# Mutating an antibody Fv against a translation initiation inhibitor

The target is a translation initiation inhibitor from Pseudomonadota: MADTIPVDLPQLAQPFSWATRAAGLMFTGHGPVDASGAIAGDTMTEQARITLDNLAKAVAAAGATMDDVAQVLVYLSDVKAMPDFDAEYRRHFRAPYPNRTCVGVQGFAHPAMRVELVAYVALPAERA

The starting binder is an antibody Fv: VH: QVQLQESGPGLVKPSETLSLTCTVSGFKVSKQNWHWVRQAPGKGLEWLGVIIMGGEKGYNTPFTSRLTISVDTSKNQFSLKLSSVTAADTAVYYCARGADLRFDHWGQGTLVTVSS VL: EIVLTQSPDFQSVTPKEKVTITCRASQSIDSKLHWYQQKPDQSPKLLIKHASKLESGIPSRFSGSGSGTDFTLTINSLEAEDAATYYCQQGEGLTFTFGQGTKLEIK

Modelled complex:
């Protein structure tokens, strides 16, 4: 059974948890949501920073660090903005980097969003 | 600096449709959830409904057949329509911004009287 | 549906007094309860979020406590400007409710 991981992020009306754990992994997904639950930031740079900061908060809530992130799936509204996303990404991760895919999508459930990501995190306690 | 302002007719005849608009300034209406709340004279607050980011709607049960909430992103507005009104619908109507499932900004309210 | 029941409905109070208002939920809502103040002829104003967290700009004489089903709003050393009606509110998903309100008047 998957357990929820409490994260200090706003509770949204949509039916999801910010993070769950199962089988030694943490499962988490994030977008550019500020403390009020609004979509924040007007540019890819701004939204990427907010999204990655939210990811870092969730990872820390699980007792892990960004070095424990095993895989990141990145969804962009415009793949031409990938350099702006990567500039912020490099501020949140260091080599050796997690596995990653990055793709362009036609859109998100929230039309103001430019980026969303899913991350899988290796949790130390489950390896023992 | 987020501001909400209700507008619409202050007098509506029984059986007609009550129609109100909330104009949002200092914030893009597409980036949050939006609520309508009313208060009959001398009574408490009554939540009517919400439209959330992405367009899904939730209505308080007594109003599900009569209430429609919508958003106009080009005018940065959201609106309320309540059909088949009676004197029981006389109230001050508030629009509010939803944040983390609570109401952090409110309009000033507008009185709507239902009378023949 | 979650019903919020406030107590008392009305209270006449003396300035400088400590005032306690309660809100009881019909089922557990964890700490997902919020308090609003509504002065006469004004719109409601958020005071307390998540049961116990003071909203920015709200005087420190206001505090909140509780979790599960029983919640309390406290005003330490009441001031004349605190004469108002107070509401608790909860929300989950697409459903929101208010308590019936508690009116405070100054003696």
């Amino acid at each position: 059974m998957a357990d929820t991981i409490p994260v200090d992020l706003p509770q949204l009306a949509q039916p999801f948890s910010w993070a769950t754990r199962a089988a030694g992994l943490m499962f988490t997904g994030h977008g550019p949501v500020d403390a009020s639950g609004a979509i924040a930031g007007d540019t890819m740079t701004e939204q990427a920073r907010i999204t990655l900061d939210n990811l870092a908060k969730a990872v820390a809530a699980a007792g892990a660090t960004m070095d424990d992130v095993a895989q990141v799936l990145v969804y962009l509204s415009d793949v031409k903005a990938m350099p702006d996303f990567d500039a912020e990404y490099r501020r949140h991760f260091r080599a050796p980097y997690p596995n990653r895919t990055c793709v362009g999508v036609q859109g998100f459930a929230h039309p103001a969003m430019r980026v969303e990501l899913v991350a899988y995190v290796a949790l130390p306690a489950e390896r023992a | 600096q987020v501001q909400l302002q209700e507008s619409g007719p202050g007098l509506v005849k029984p059986s007609e449709t009550l129609s109100l608009t909330c104009t949002v300034s200092g914030f893009k209406v597409s980036k949050q959830n939006w609520h309508w709340v009313r208060q009959a004279p001398g009574k408490g607050l009554e939540w009517l409904g919400v439209i959330i980011m992405g367009g899904e709607k939730g209505y308080n049960t007594p109003f599900t057949s009569r209430l429609t909430i919508s958003v106009d992103t080009s005018k940065n507005q959201f609106s309320l329509k309540l059909s088949s009104v009676t004197a029981a619908d006389t109230a001050v109507y508030y629009c509010a911004r939803g944040a983390d499932l609570r109401f952090d900004h409110w309009g000033q309210g507008t009185l709507v009287t239902v009378s023949s | 549906e979650i019903v919020l029941t406030q107590s008392p409905d009305f209270q006449s109070v003396t300035p400088k007094e400590k005032v306690t208002i309660t809100c009881r939920a019909s089922q557990s809502i964890d700490s997902k309860l919020h308090w609003y103040q509504q002065k006469p002829d004004q719109s409601p104003k958020l005071l307390i979020k998540h049961a116990s967290k003071l909203e920015s700009g709200i005087p420190s004489r206001f505090s909140g406590s509780g979790s599960g089903t029983d919640f309390t709003l406290t005003i330490n050393s009441l001031e004349a400007e605190d004469a108002a009606t107070y509401y608790c509110q909860q929300g989950e998903g697409l459903t929101f409710t208010f308590g019936q309100g508690t009116k405070l008047e100054i003696k």

The site consists of target loops. Heavy I52, D100 and L101, with light K32 and E92, meet target P10 to Q14. CDR-H1 and part of CDR-H3 lie along target S36 to D42, while heavy M53 spans target I39 and H110. Numbering is sequential along each chain.

All structures and outcomes are computed predictions, not measurements. Each mutant is built from, and compared with, the best design so far, called the incumbent.

## 1. Heavy I52T

Heavy I52, in CDR-H2, rests against target A13 and Q14. Following I52T, predicted binding is greatly reduced. The mutant cannot be placed reliably on the target, suggesting that this background depends on the larger nonpolar side chain.

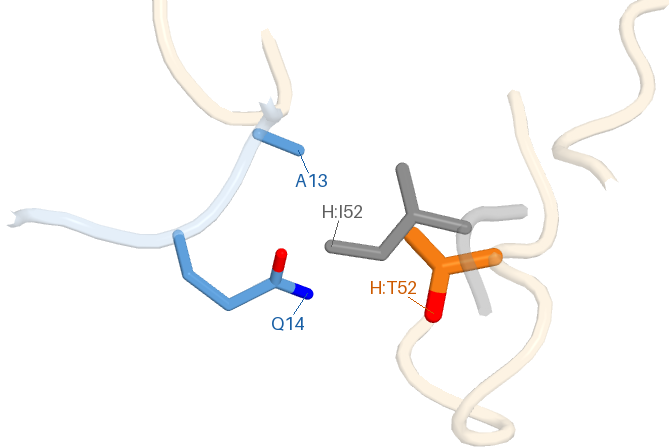
Heavy I52T is shown with the old side chain gray, the new one orange, and target A13 and Q14 blue. Each close-up shows one of several predicted models, with close polar atoms joined by dashes; the description keeps to bonds found in a majority of the models.

## 2. Heavy I52L

Leucine rearranges the branching of the same side chain beside target A13 and Q14. The I52L variant is predicted to bind about as well, and the incumbent stays. Leucine touches only target A13, and the heavy M53 backbone loses its hydrogen bond to target Q14. Retaining nonpolar bulk apparently suffices here.

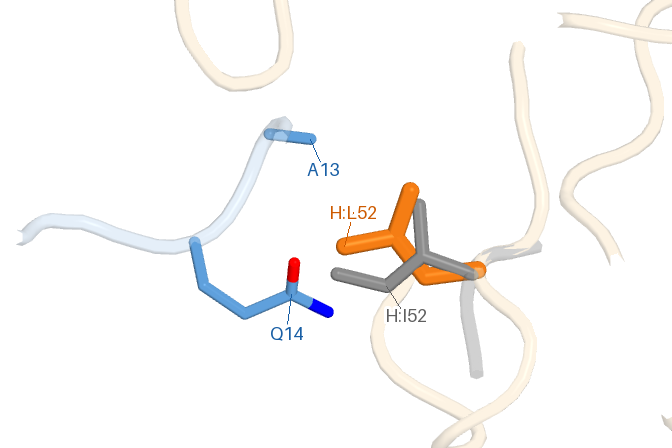
Heavy I52L is shown beside target A13 and Q14.

## 3. Heavy Q32S

Heavy Q32, in CDR-H1, hydrogen-bonds to the target S36 backbone and lies against target A38. For Q32S, the prediction is much weaker binding. No dependable complex emerges; serine is probably too short to reach these partners.

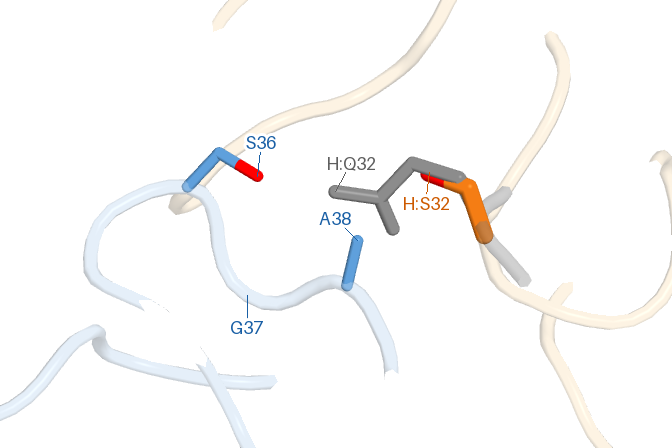
Heavy Q32S is shown with target S36, G37 and A38.

## 4. Heavy L101Y

Heavy L101, in CDR-H3, nestles against target Q11 and A13. Following L101Y, modelled binding falls sharply. The binding arrangement is uncertain, but a rigid aromatic ring may not fit where leucine does.

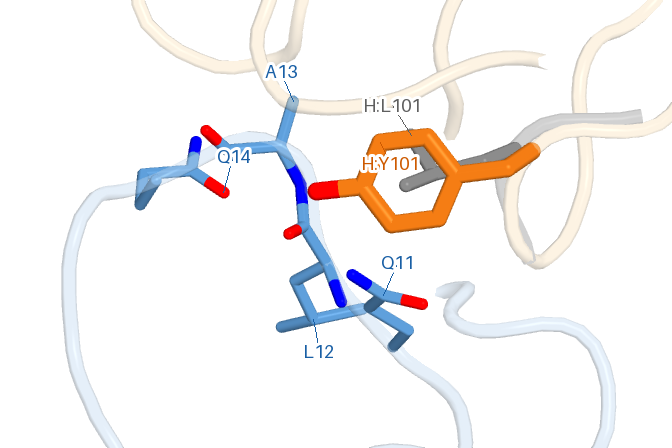
Heavy L101Y is laid onto the incumbent's pose beside target Q11 to Q14.

## 5. Light E92A

Light E92, in CDR-L3, hydrogen-bonds to target Q11. The E92A variant is expected to bind far worse and has no trustworthy placement. Alanine's methyl group cannot accept a hydrogen bond, which plausibly removes an important light-chain anchor.

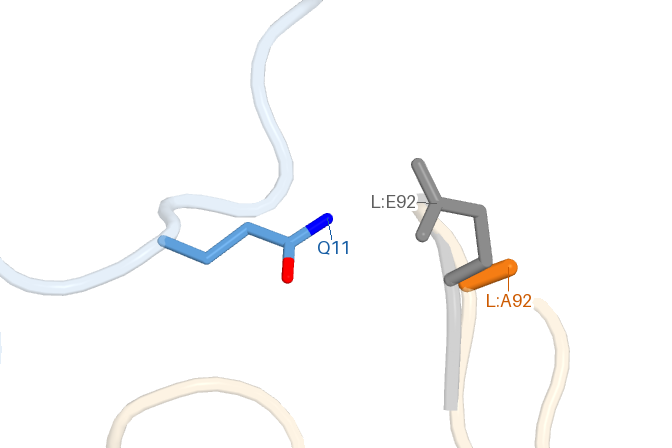
Light E92A is laid onto the incumbent's pose beside target Q11.

## 6. Heavy G54F

Heavy G54, in CDR-H2, only grazes target A109 and H110. For G54F, the prediction is stronger binding, and this mutant becomes the incumbent.

The ring lies against target Q14, A109 and H110, and the heavy S30 backbone gains a hydrogen bond to target H110. Meanwhile, heavy K31 loses its packing with target I39 and A112, and heavy M53 its backbone bond to target Q14. Burying surface across two target loops probably outweighs these losses.

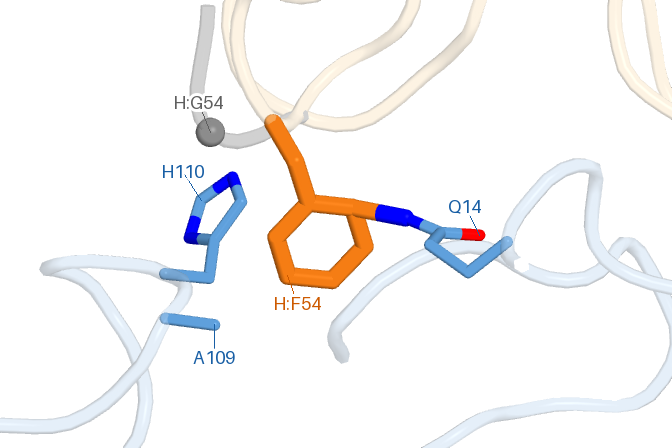
Heavy G54F is shown with target Q14, A109 and H110.

## 7. Heavy I52Q

With heavy F54 in place, heavy I52 still contacts target A13 and Q14. Following I52Q, computed binding is greatly reduced. There is no reliable structure to inspect, but a long, flexible amide may be hard to accommodate here.

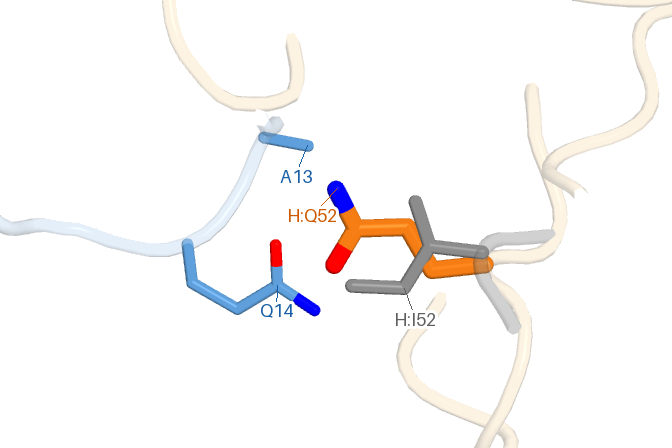
Heavy I52Q is laid onto the incumbent's pose beside target A13 and Q14.

## 8. Heavy A99T

Heavy A99, in CDR-H3, sits against target S36. The A99T variant is predicted to bind worse. Threonine keeps that contact, so the contacts do not explain the decline.

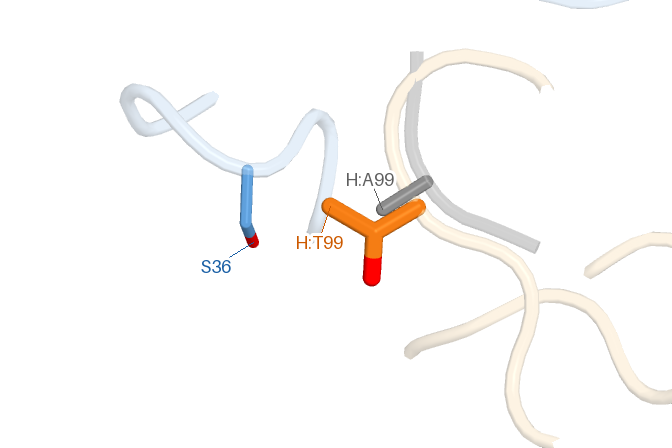
Heavy A99T is shown beside target S36.

## 9. Heavy I52T

Threonine again replaces the isoleucine against target A13 and Q14, now alongside heavy F54. The prediction is better binding, and the mutant carrying G54F and I52T becomes the incumbent.

Threonine only brushes those target residues, but new hydrogen bonds join heavy E56 to target Q14 and heavy Q32 to target S36. This design differs from mutant 1 only by G54F, so that neighbour reverses the mutation's predicted effect. Perhaps the ring takes over the anchoring role, and a smaller residue then lets the loops settle.

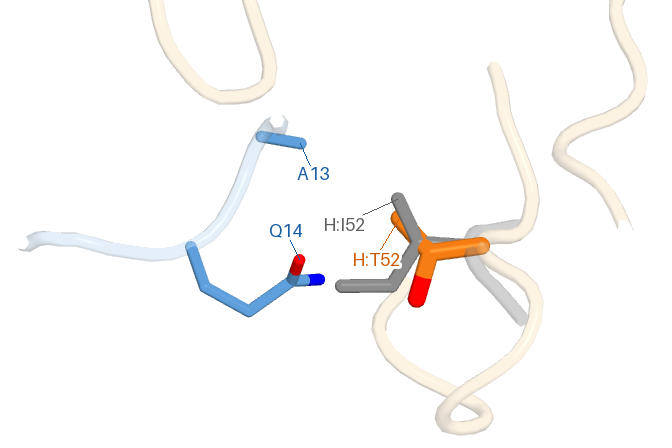
Heavy I52T is shown beside target A13 and Q14.

## 10. Heavy M53D

Heavy M53, in CDR-H2, lies against target I39 and H110. Following M53D, predicted binding is much weaker. Aspartate touches and hydrogen-bonds to target H110 but loses target I39. Heavy L101 gains contact with target L12, while heavy Q32 loses target A38. The new bond probably cannot repay the lost hydrophobic packing and the cost of stripping water from a charge.

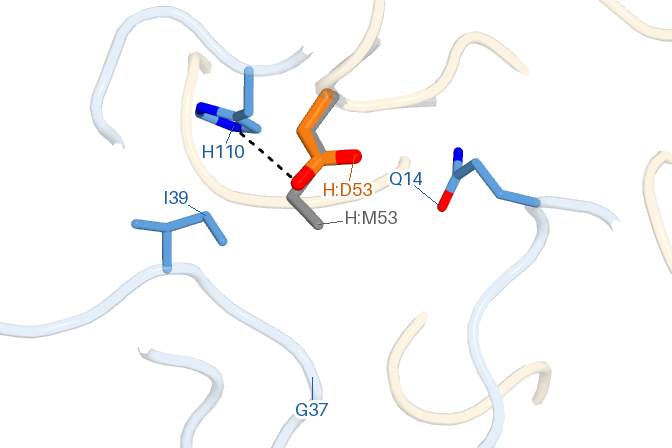
Heavy M53D is shown with target Q14, G37, I39 and H110.

## 11. Heavy K31R

In the incumbent, heavy K31 of CDR-H1 forms a salt bridge with target D42. The K31R variant is predicted to bind better and becomes the incumbent. Arginine keeps the bridge, packs against target I39 and A112, and hydrogen-bonds to the target I39 backbone through both its backbone and its side chain. Its broad guanidinium group likely serves more partners than lysine's amine can.

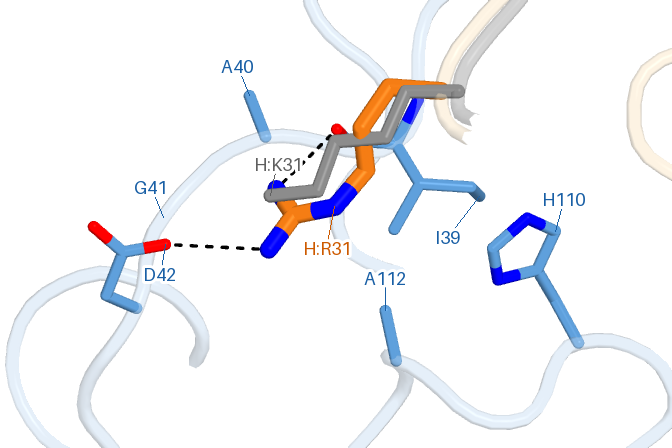
Heavy K31R is shown with target I39 to D42, H110 and A112.

## 12. Light G93I

Light G93, in CDR-L3, makes only glancing contact with target A13. For G93I, the prediction is weaker binding. Isoleucine adds packing against target A13 and P15, which leaves the decline unexplained. The loop may need glycine's backbone freedom.

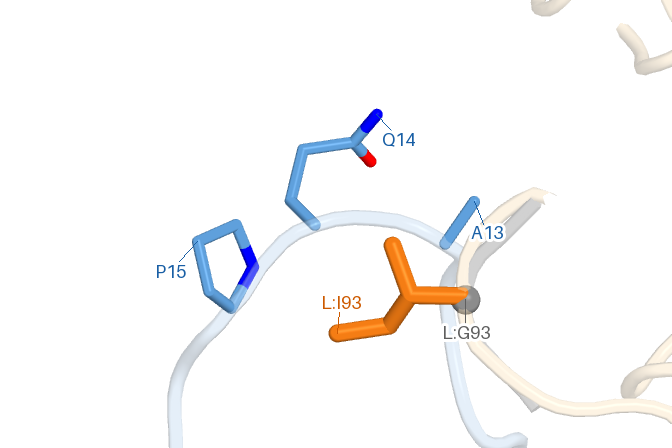
Light G93I is shown with target A13, Q14 and P15.

## 13. Heavy A99T

Heavy A99 still rests on target S36 in the present incumbent. Following A99T, modelled binding is reduced. Threonine retains the contact, but heavy Q32 loses its hydrogen bond to the target S36 side chain. Together with mutant 8, this suggests little room for a branched residue.

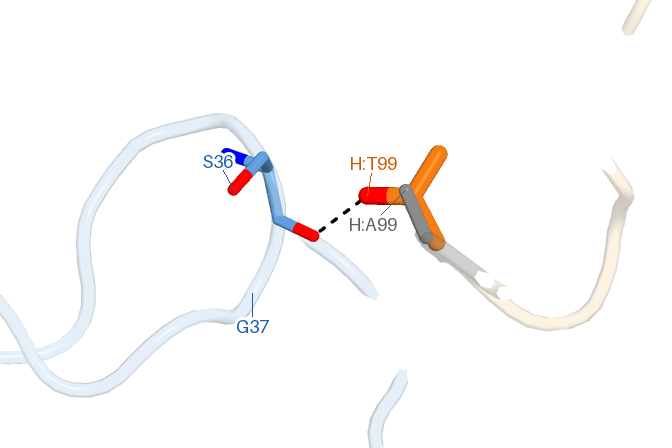
Heavy A99T is shown beside target S36 and G37.

## 14. Heavy R31I

Heavy R31 pairs with target D42, bonds to the target I39 backbone, and contacts target I39 and A112. The R31I variant is expected to bind far worse, and its placement is unreliable. Isoleucine's side chain offers neither charge nor hydrogen-bond donors, the likely cause.

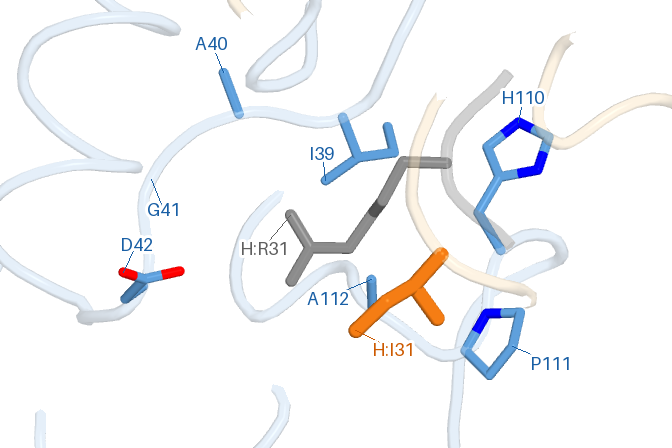
Heavy R31I is shown with target I39 to D42 and H110 to A112.

## What the predictions favor

The best design is mutant 11, which carries heavy K31R, I52T and G54F and is predicted to bind far better than the start: VH: QVQLQESGPGLVKPSETLSLTCTVSGFKVSRQNWHWVRQAPGKGLEWLGVITMFGEKGYNTPFTSRLTISVDTSKNQFSLKLSSVTAADTAVYYCARGADLRFDHWGQGTLVTVSS VL: EIVLTQSPDFQSVTPKEKVTITCRASQSIDSKLHWYQQKPDQSPKLLIKHASKLESGIPSRFSGSGSGTDFTLTINSLEAEDAATYYCQQGEGLTFTFGQGTKLEIK

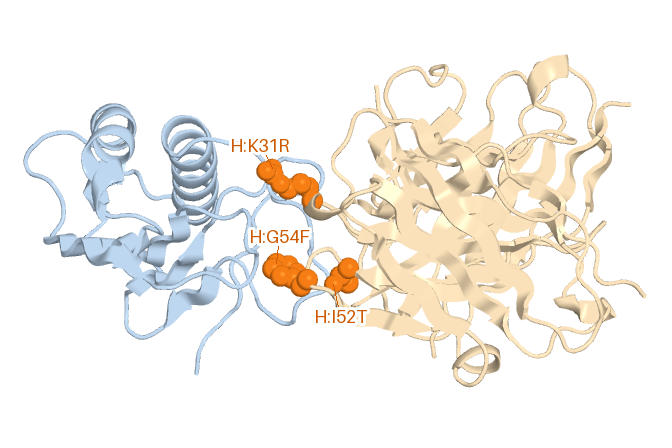
The final complex shows the target in pale blue, the binder in pale orange, and side chains changed from the start as orange spheres.

Along target S36 to D42, the predictions favor long hydrogen-bond donors: positively charged arginine at heavy 31 and glutamine at heavy 32. Beside target S36, heavy 99 does better as alanine than as the bulkier threonine.

Around target H110, they favor hydrophobic packing, with heavy M53 reaching target I39 and aromatic heavy F54 reaching target Q14 and A109. Heavy 52 prefers threonine when heavy F54 is present, and isoleucine or leucine alongside heavy G54. Near target Q11, they favor aliphatic heavy L101 and a hydrogen-bond acceptor such as light E92. Heavy D100 links the target Q11 and S36 backbones, although no mutant tests it.

The predictions argue against isoleucine at heavy 31 or light 93, serine at heavy 32, glutamine at heavy 52, aspartate at heavy 53, tyrosine at heavy 101 and alanine at light 92. Added contact alone does not ensure better predicted binding: each side chain must suit both the target surface and its own neighbours.